Mutational analysis of a minibinder against the arginine repressor

The target, the arginine repressor, has the sequence: MSKAQPAGKDRRQQAILALVSRGSAHTQQDIAAALSRRGHRVTQATISRDIHELGLVRSGAGYRSTAALVRELVLSIEVVQPLAVIRTPPGTANLVARRIDEASLPGVAGTVAGDDTIIAVLRQPGASRSLKELLQSGD

The starting binder, a 68-residue miniprotein, has the sequence: HDRRRRRRRLLREIKEAVARQRAEAAREPDDGDGDEEEREARRAQALFRAVQSIMRRHGYVPAFRRLQ

Structure prediction before any mutation:
């Protein structure tokens, strides 16, 4: 039984992410049109599943990655071992803290979030790299 | 402006708390038995509680905490 997705799925999902990153994915129809131009003729059900698998949400006028939204909200990360101090715009720290918690990073013991500041407690020094990768890297 | 001042004071107090904990850990007797990991766990928990207290004193209402 096939257990691996075809390489075409990977290319299709990369095309969706590219469209989203350019700000051109306003509707599912926009996504379908862009995929058709690249030779990917897929159903709306497939597009809906891709959106869910890629972690895309509709925000404002179009689709955005949740990782990209969180990246915009993390203004700085300062490490004072064994703590990481994360700065966010006012009122958004809890969203960023929830992303950290849901990622279940093994080196992060916990977080305390205020309205514009998060303090993460690190189990070991290497956890700061994983935290930065989660919050500041899109890939 | 007042958010920047609050955050600066918060970070200063956080850094002082970390430094205080390191100084206390350096003064603890090293008896060489098997309880060093328990001491480290207690210090991490104490630091986490200190951070919560510091944030509360500076007008941050903690929205979430988790310590394992």

The site combines a largely hydrophobic strand surface (target V80, V85, V112, I119 and V121), an acidic loop (G114 to D116) and a helix bearing D101. The binder's first and third helices cover the strands, its Y60 meets the loop, and its terminal strand pairs with the target backbone at A113. All structures and binding outcomes here come from prediction, and none has been measured.

The first variant changes the starting binder from L to R at position 47 and Y to W at position 60. In a word, predicted binding is worse, and by far. No reliable complex emerges. L47 originally rests on target P82 and L83, an unlikely home for a charge, while Y60 hydrogen bonds to D116 and T117, which tryptophan may be unable to reproduce.

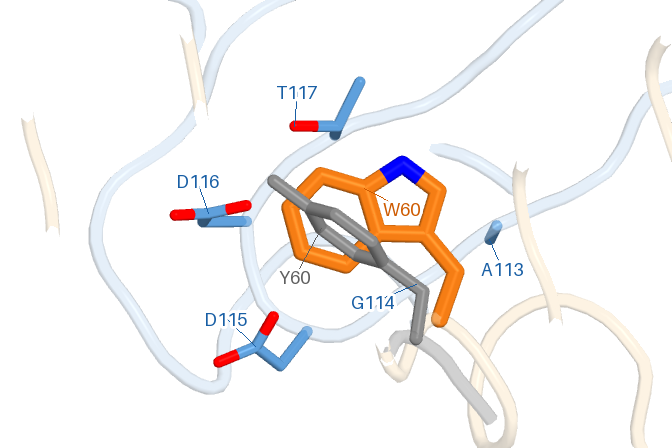
Y to W at binder position 60, overlaid on the earlier pose near target A113 to T117; close-ups show old side chains gray, new ones orange and target residues blue. In every panel, a dashed line is a polar contact in that particular model; the discussion ignores those that don't recur across predictions.

With V to T at position 18 and R to K at position 66, predicted binding goes down. The more polar T18, in the first helix, keeps target P82 but loses L83. In the strand, K66 gives up the salt bridge to D101 and only grazes A109 and G110. The binder's Y60 also loses its hydrogen bonds.

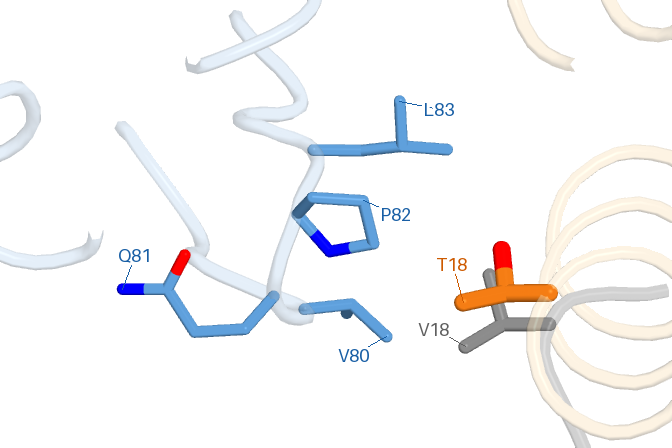
V to T at binder position 18, with target V80 to L83.

If R to Y at position 6 and Y to K at position 60 are introduced, binding is expected to weaken. The substitutions remove a salt bridge to target D115 and the tyrosine's contacts with the loop. Lysine might seem suited to an acidic loop, but the model finds no dependable arrangement to examine.

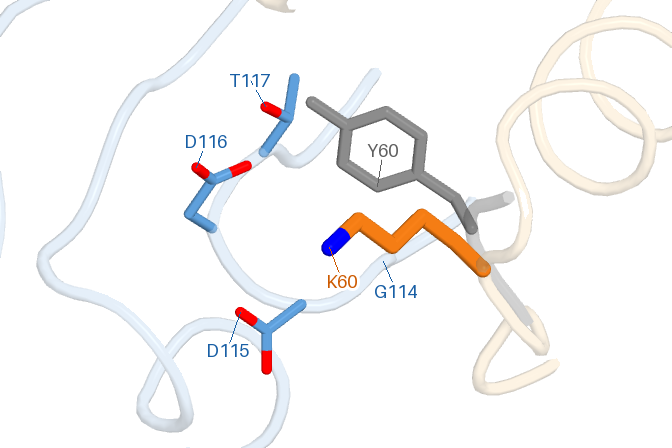
Y to K at binder position 60, with target G114 to T117.

The variant with Q to D at position 52 and Y to Q at position 60 has an estimated affinity above that of the running best. D52, in the third helix, retreats from target V112. Q60 hydrogen bonds to the backbone of D115, D116 and T117 and retains a bond to D116 itself, suggesting that a flexible amide fits this loop well. The gain comes although binder R3 and R6 lose their salt bridges to D115. Both mutations are carried forward.

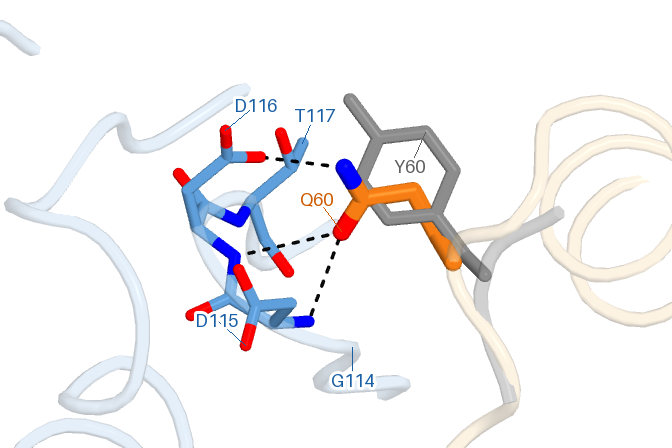
Y to Q at binder position 60, with target G114 to T117.

I read the combination of R to F at position 7, I to L at position 14 and D to A at position 31 as a large predicted loss. The binder has no convincing placement. Beforehand, R7 forms a salt bridge with target D116, I14 touches I119, and D31 has no persistent contact. Losing the charge pair may matter, but the three effects cannot be separated.

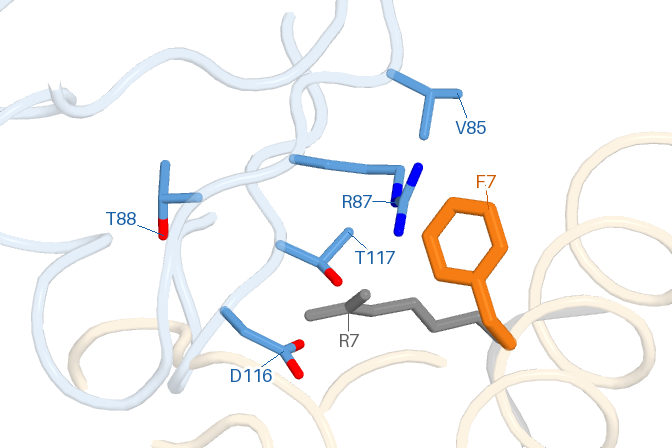
R to F at binder position 7, overlaid on the earlier pose near target V85, R87, T88, D116 and T117.

For L to A at position 11 with F to H at position 64, the computed verdict is much worse. Again the pose is uncertain. L11 had covered target V85, and F64 had lain against A97, R98 and D101. A shorter side chain at one site and a more polar ring at the other plausibly reduce hydrophobic burial.

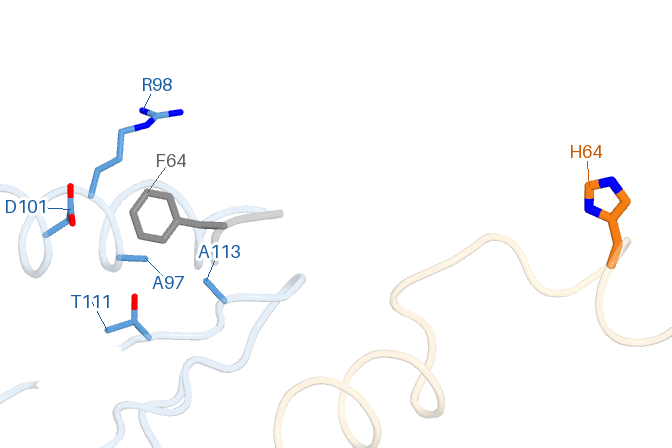
F to H at binder position 64, overlaid on the earlier pose near target A97, R98, D101, T111 and A113.

Under D to V at position 52 and M to L at position 55, modelled binding falls. V52 is as peripheral to target V112 as the aspartate was. L55 keeps V112 and T117 but loses A113 and I119, perhaps because it lacks methionine's reach. Nearby, binder F48 slips off G110 and T111.

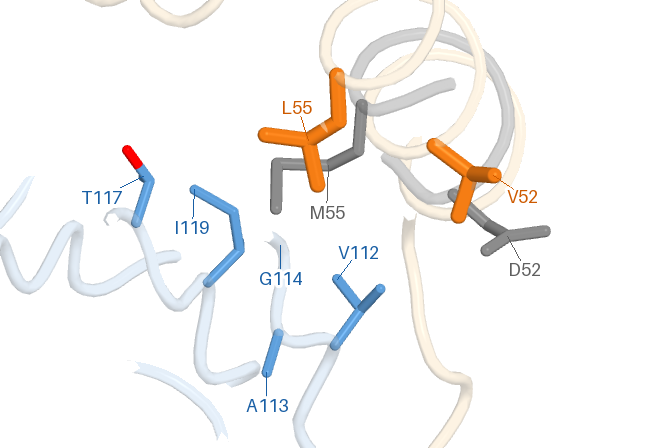
M to L at binder position 55 and D to V at position 52, with target V112 to G114, T117 and I119.

Introducing L to F at position 11 and F to M at position 64 is predicted to weaken binding. F11 extends from target V85 to E78 and V80, but M64 leaves the target helix and loses the backbone hydrogen bond with A113. Disturbed strand pairing may outweigh the added packing.

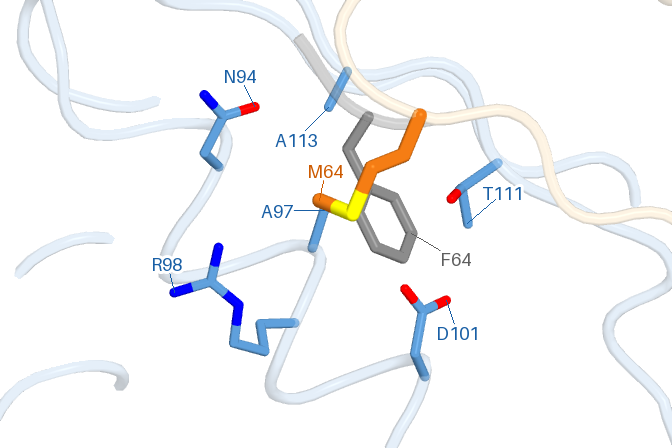
F to M at binder position 64, with target N94, A97, R98, D101, T111 and A113.

With I to L at position 14, V to A at position 51 and F to V at position 64, estimated affinity exceeds that of the running best. L14 shifts from target I119 to L83, while the smaller A51 keeps only I119. V64 also leaves the target helix but, unlike methionine, preserves the bond with A113, consistent with valine's preference for strands. The aromatic ring is thus dispensable here, and L14 is tolerated despite its part in an earlier loss. All three mutations are kept.

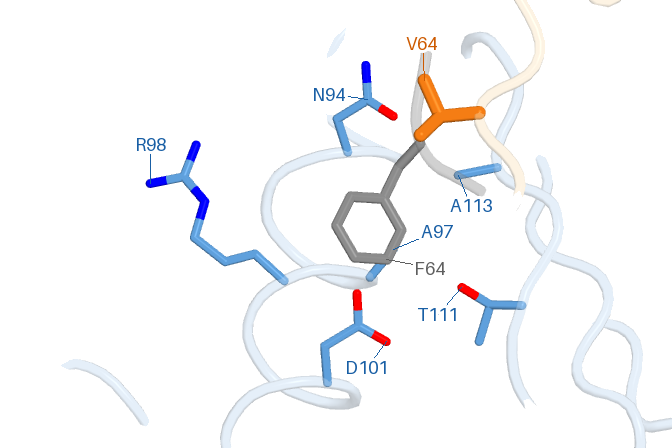
F to V at binder position 64, with target N94, A97, R98, D101, T111 and A113.

Taken together, V to N at position 18 and R to K at position 65 amount to a large predicted loss. N18 trades packing on target P82 and L83 for a hydrogen bond to the Q81 backbone; as with threonine, polarity seems to suit this patch poorly. K65, previously marginal as arginine, engages D101 and T111, and the backbone bond with A113 passes from binder V64 to A63, suggesting a shifted strand.

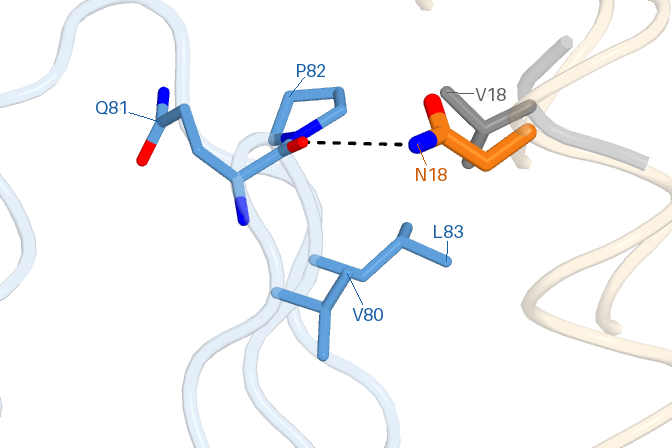
V to N at binder position 18, with target V80 to L83.

The next variant combines A to M at position 63, R to W at position 65 and Q to Y at position 68. In short, predicted binding is far worse. M63 and W65 both settle against target V112, and the terminal Y68 keeps its backbone bond with A109 while spreading onto D101, V108 and G110. Its bond to R123 disappears, as does the salt bridge from binder R66 to D101, but the contacts do not readily explain so large a decline.

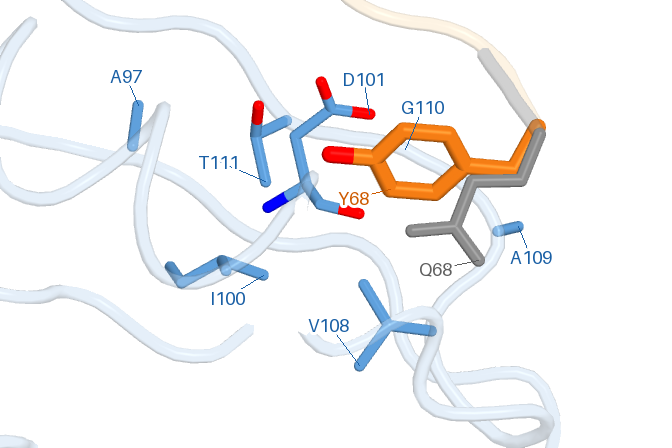
Q to Y at binder position 68, with target A97, I100, D101 and V108 to T111.

Given R to Y at position 7, L to I at position 10 and M to E at position 55, computed binding drops. Y7 adds target V85 to its contact with R87, and I10 remains marginal. E55 loses T117 and I119 and brings a negative charge toward the acidic loop, which may explain why binder Q60 loses its bonds to D115 and D116.

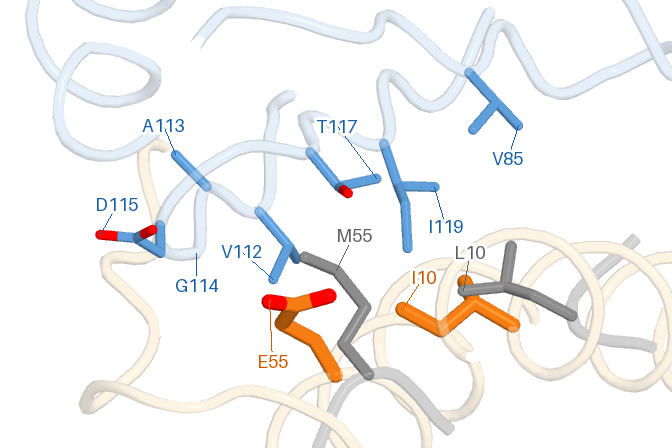
M to E at binder position 55 and L to I at position 10, with target V85, V112 to D115, T117 and I119.

If the binder takes L to V at position 47 and R to E at position 66, binding is expected to weaken sharply. No trustworthy pose results. Valine may be too short to reach target P82, and glutamate would face D101 with a like charge where arginine formed a salt bridge.

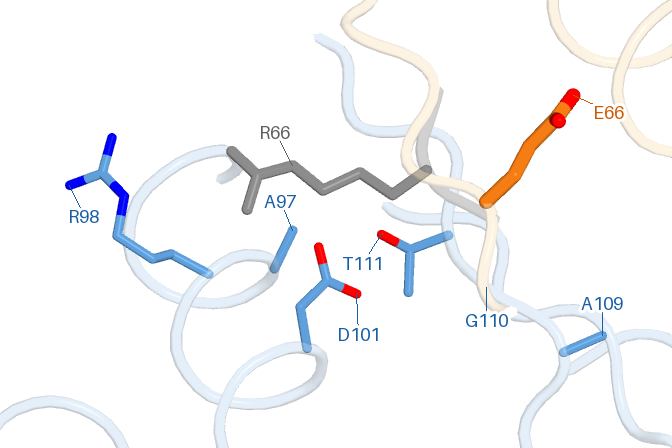
R to E at binder position 66, with target A97, R98, D101 and A109 to T111.

For K to M at position 15, F to Q at position 48 and M to Y at position 55, estimated affinity lies far below that of the running best. The complex is not confidently modelled. K15 had touched target V80, F48 had spanned G110 to V112 and V121, and M55 had covered V112, T117 and I119. A polar residue and a bulky ring plausibly disrupt this central packing.

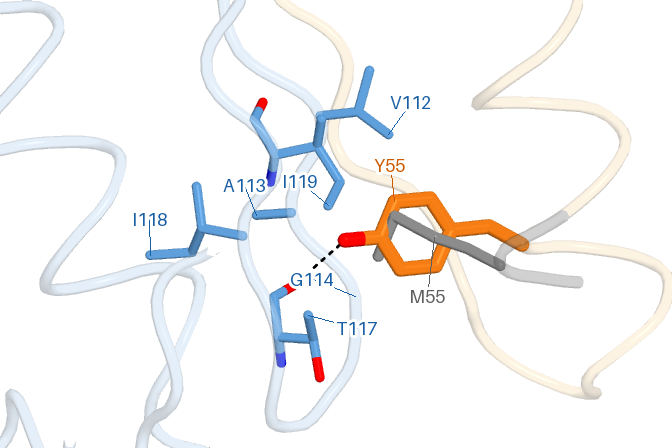
M to Y at binder position 55, with target V112 to G114 and T117 to I119.

I take L to N at position 47 with V to R at position 64 to be a large loss in predicted binding. R64 retains the backbone bond with target A113 and reaches N94, so that bond alone does not suffice. N47 merely skims P82, L83 and V121, suggesting that a small amide poorly replaces leucine on this nonpolar patch.

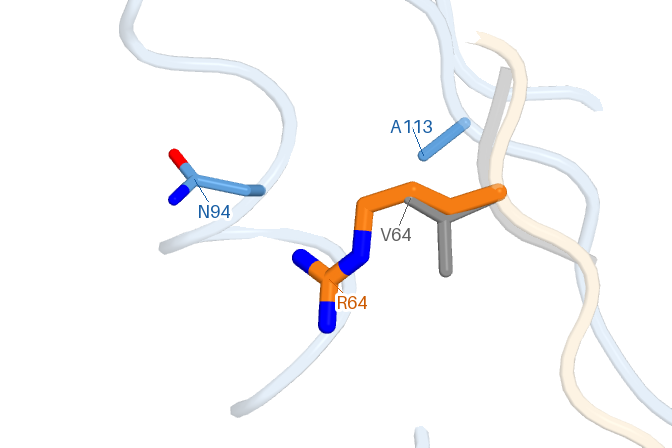
V to R at binder position 64, with target N94 and A113.

On L to A at position 10 with K to V at position 15, the prediction is, briefly, much worse. The binder's placement becomes unreliable. L10 had no lasting target contact, while K15 lay against target V80. Valine may lack the necessary reach or destabilize the first helix, though neither explanation is established.

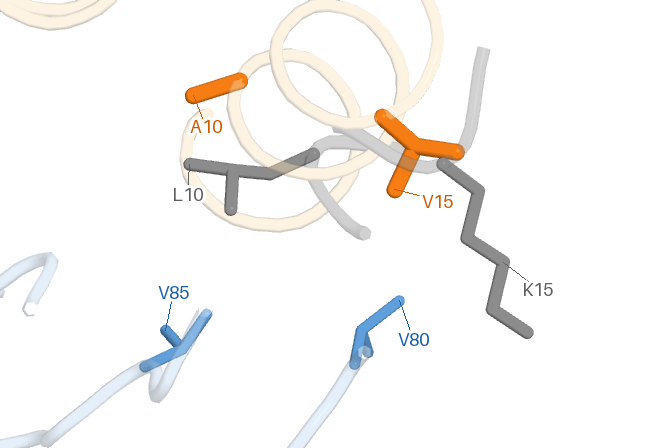
K to V at binder position 15 and L to A at position 10, with target V80 and V85.

With L to I at position 10 and D to V at position 52, predicted binding declines. Little changes locally: I10 stays clear of the target and V52 still touches target V112. Elsewhere, binder L14 loses L83, V18 loses P82, and Q60 loses its bond to the T117 backbone. Both new residues are beta-branched, which may unsettle their helices.

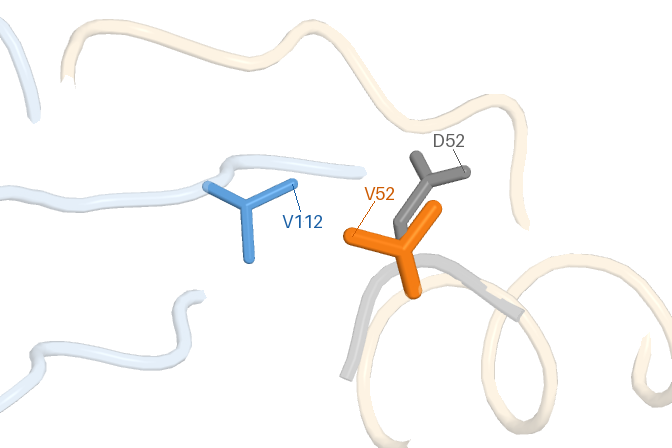
D to V at binder position 52, with target V112.

Introducing E to D at position 13 and A to L at position 44 is expected to improve binding. Position 13 makes no sustained contact in either form. In the third helix, A44 only brushed target V121, whereas L44 reaches A109 and plausibly extends the hydrophobic interface. Binder L10 gains V85, and L14 gains V80 and V85. R66 loses its salt bridge to D101, so that pairing appears dispensable. Both mutations are retained.

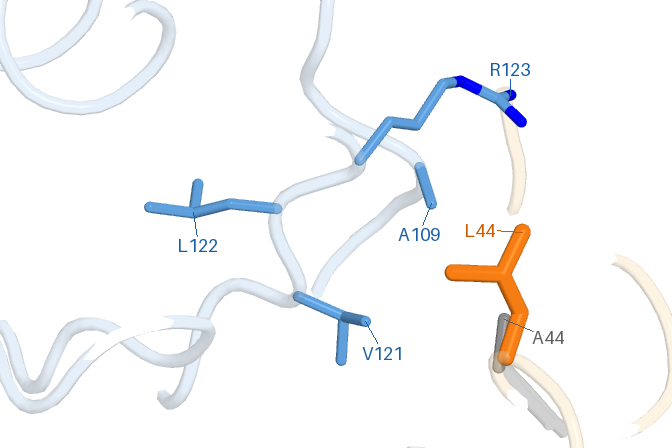
A to L at binder position 44, with target A109 and V121 to R123.

This variant is the overall best, with a confidently modelled interface and predicted binding far better than at the start. It carries D13, L14, L44, A51, D52, Q60 and V64.

Its sequence is: HDRRRRRRRLLRDLKEAVARQRAEAAREPDDGDGDEEEREARRLQALFRAADSIMRRHGQVPAVRRLQ

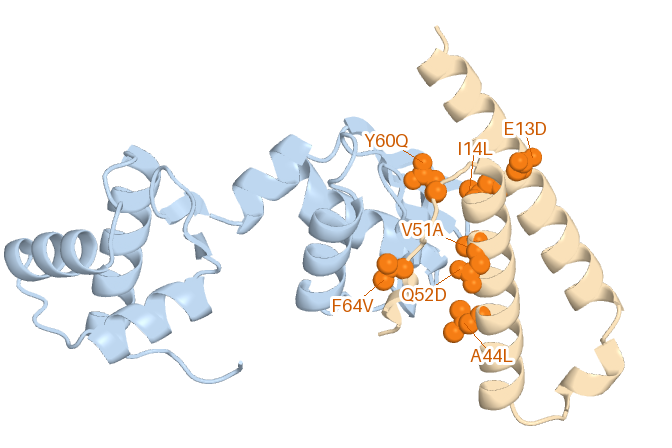
The final complex, with the target pale blue, the binder pale orange and side chains that differ from the start as orange spheres.

Because every variant combines mutations, the preferences at single positions remain inferences. The predictions favor a broad hydrophobic face, with binder L10, L11, L14 and V18 over target V80, P82, L83 and V85, the long side chain of K15 beside V80, and L44, L47, F48, A51, I54 and M55 across A109, V112, I119 and V121. At the acidic loop they favor glutamine at position 60, bonding to the target backbone. Along the terminal strand they favor V64, R66 and Q68, with backbone bonds to target A113, T111 and A109. They disfavor polar or charged replacements at binder positions 18, 47, 48 and 55, shortening at 10, 11 and 15, tryptophan or lysine at 60, an acid facing target D101, and added bulk along the terminal strand.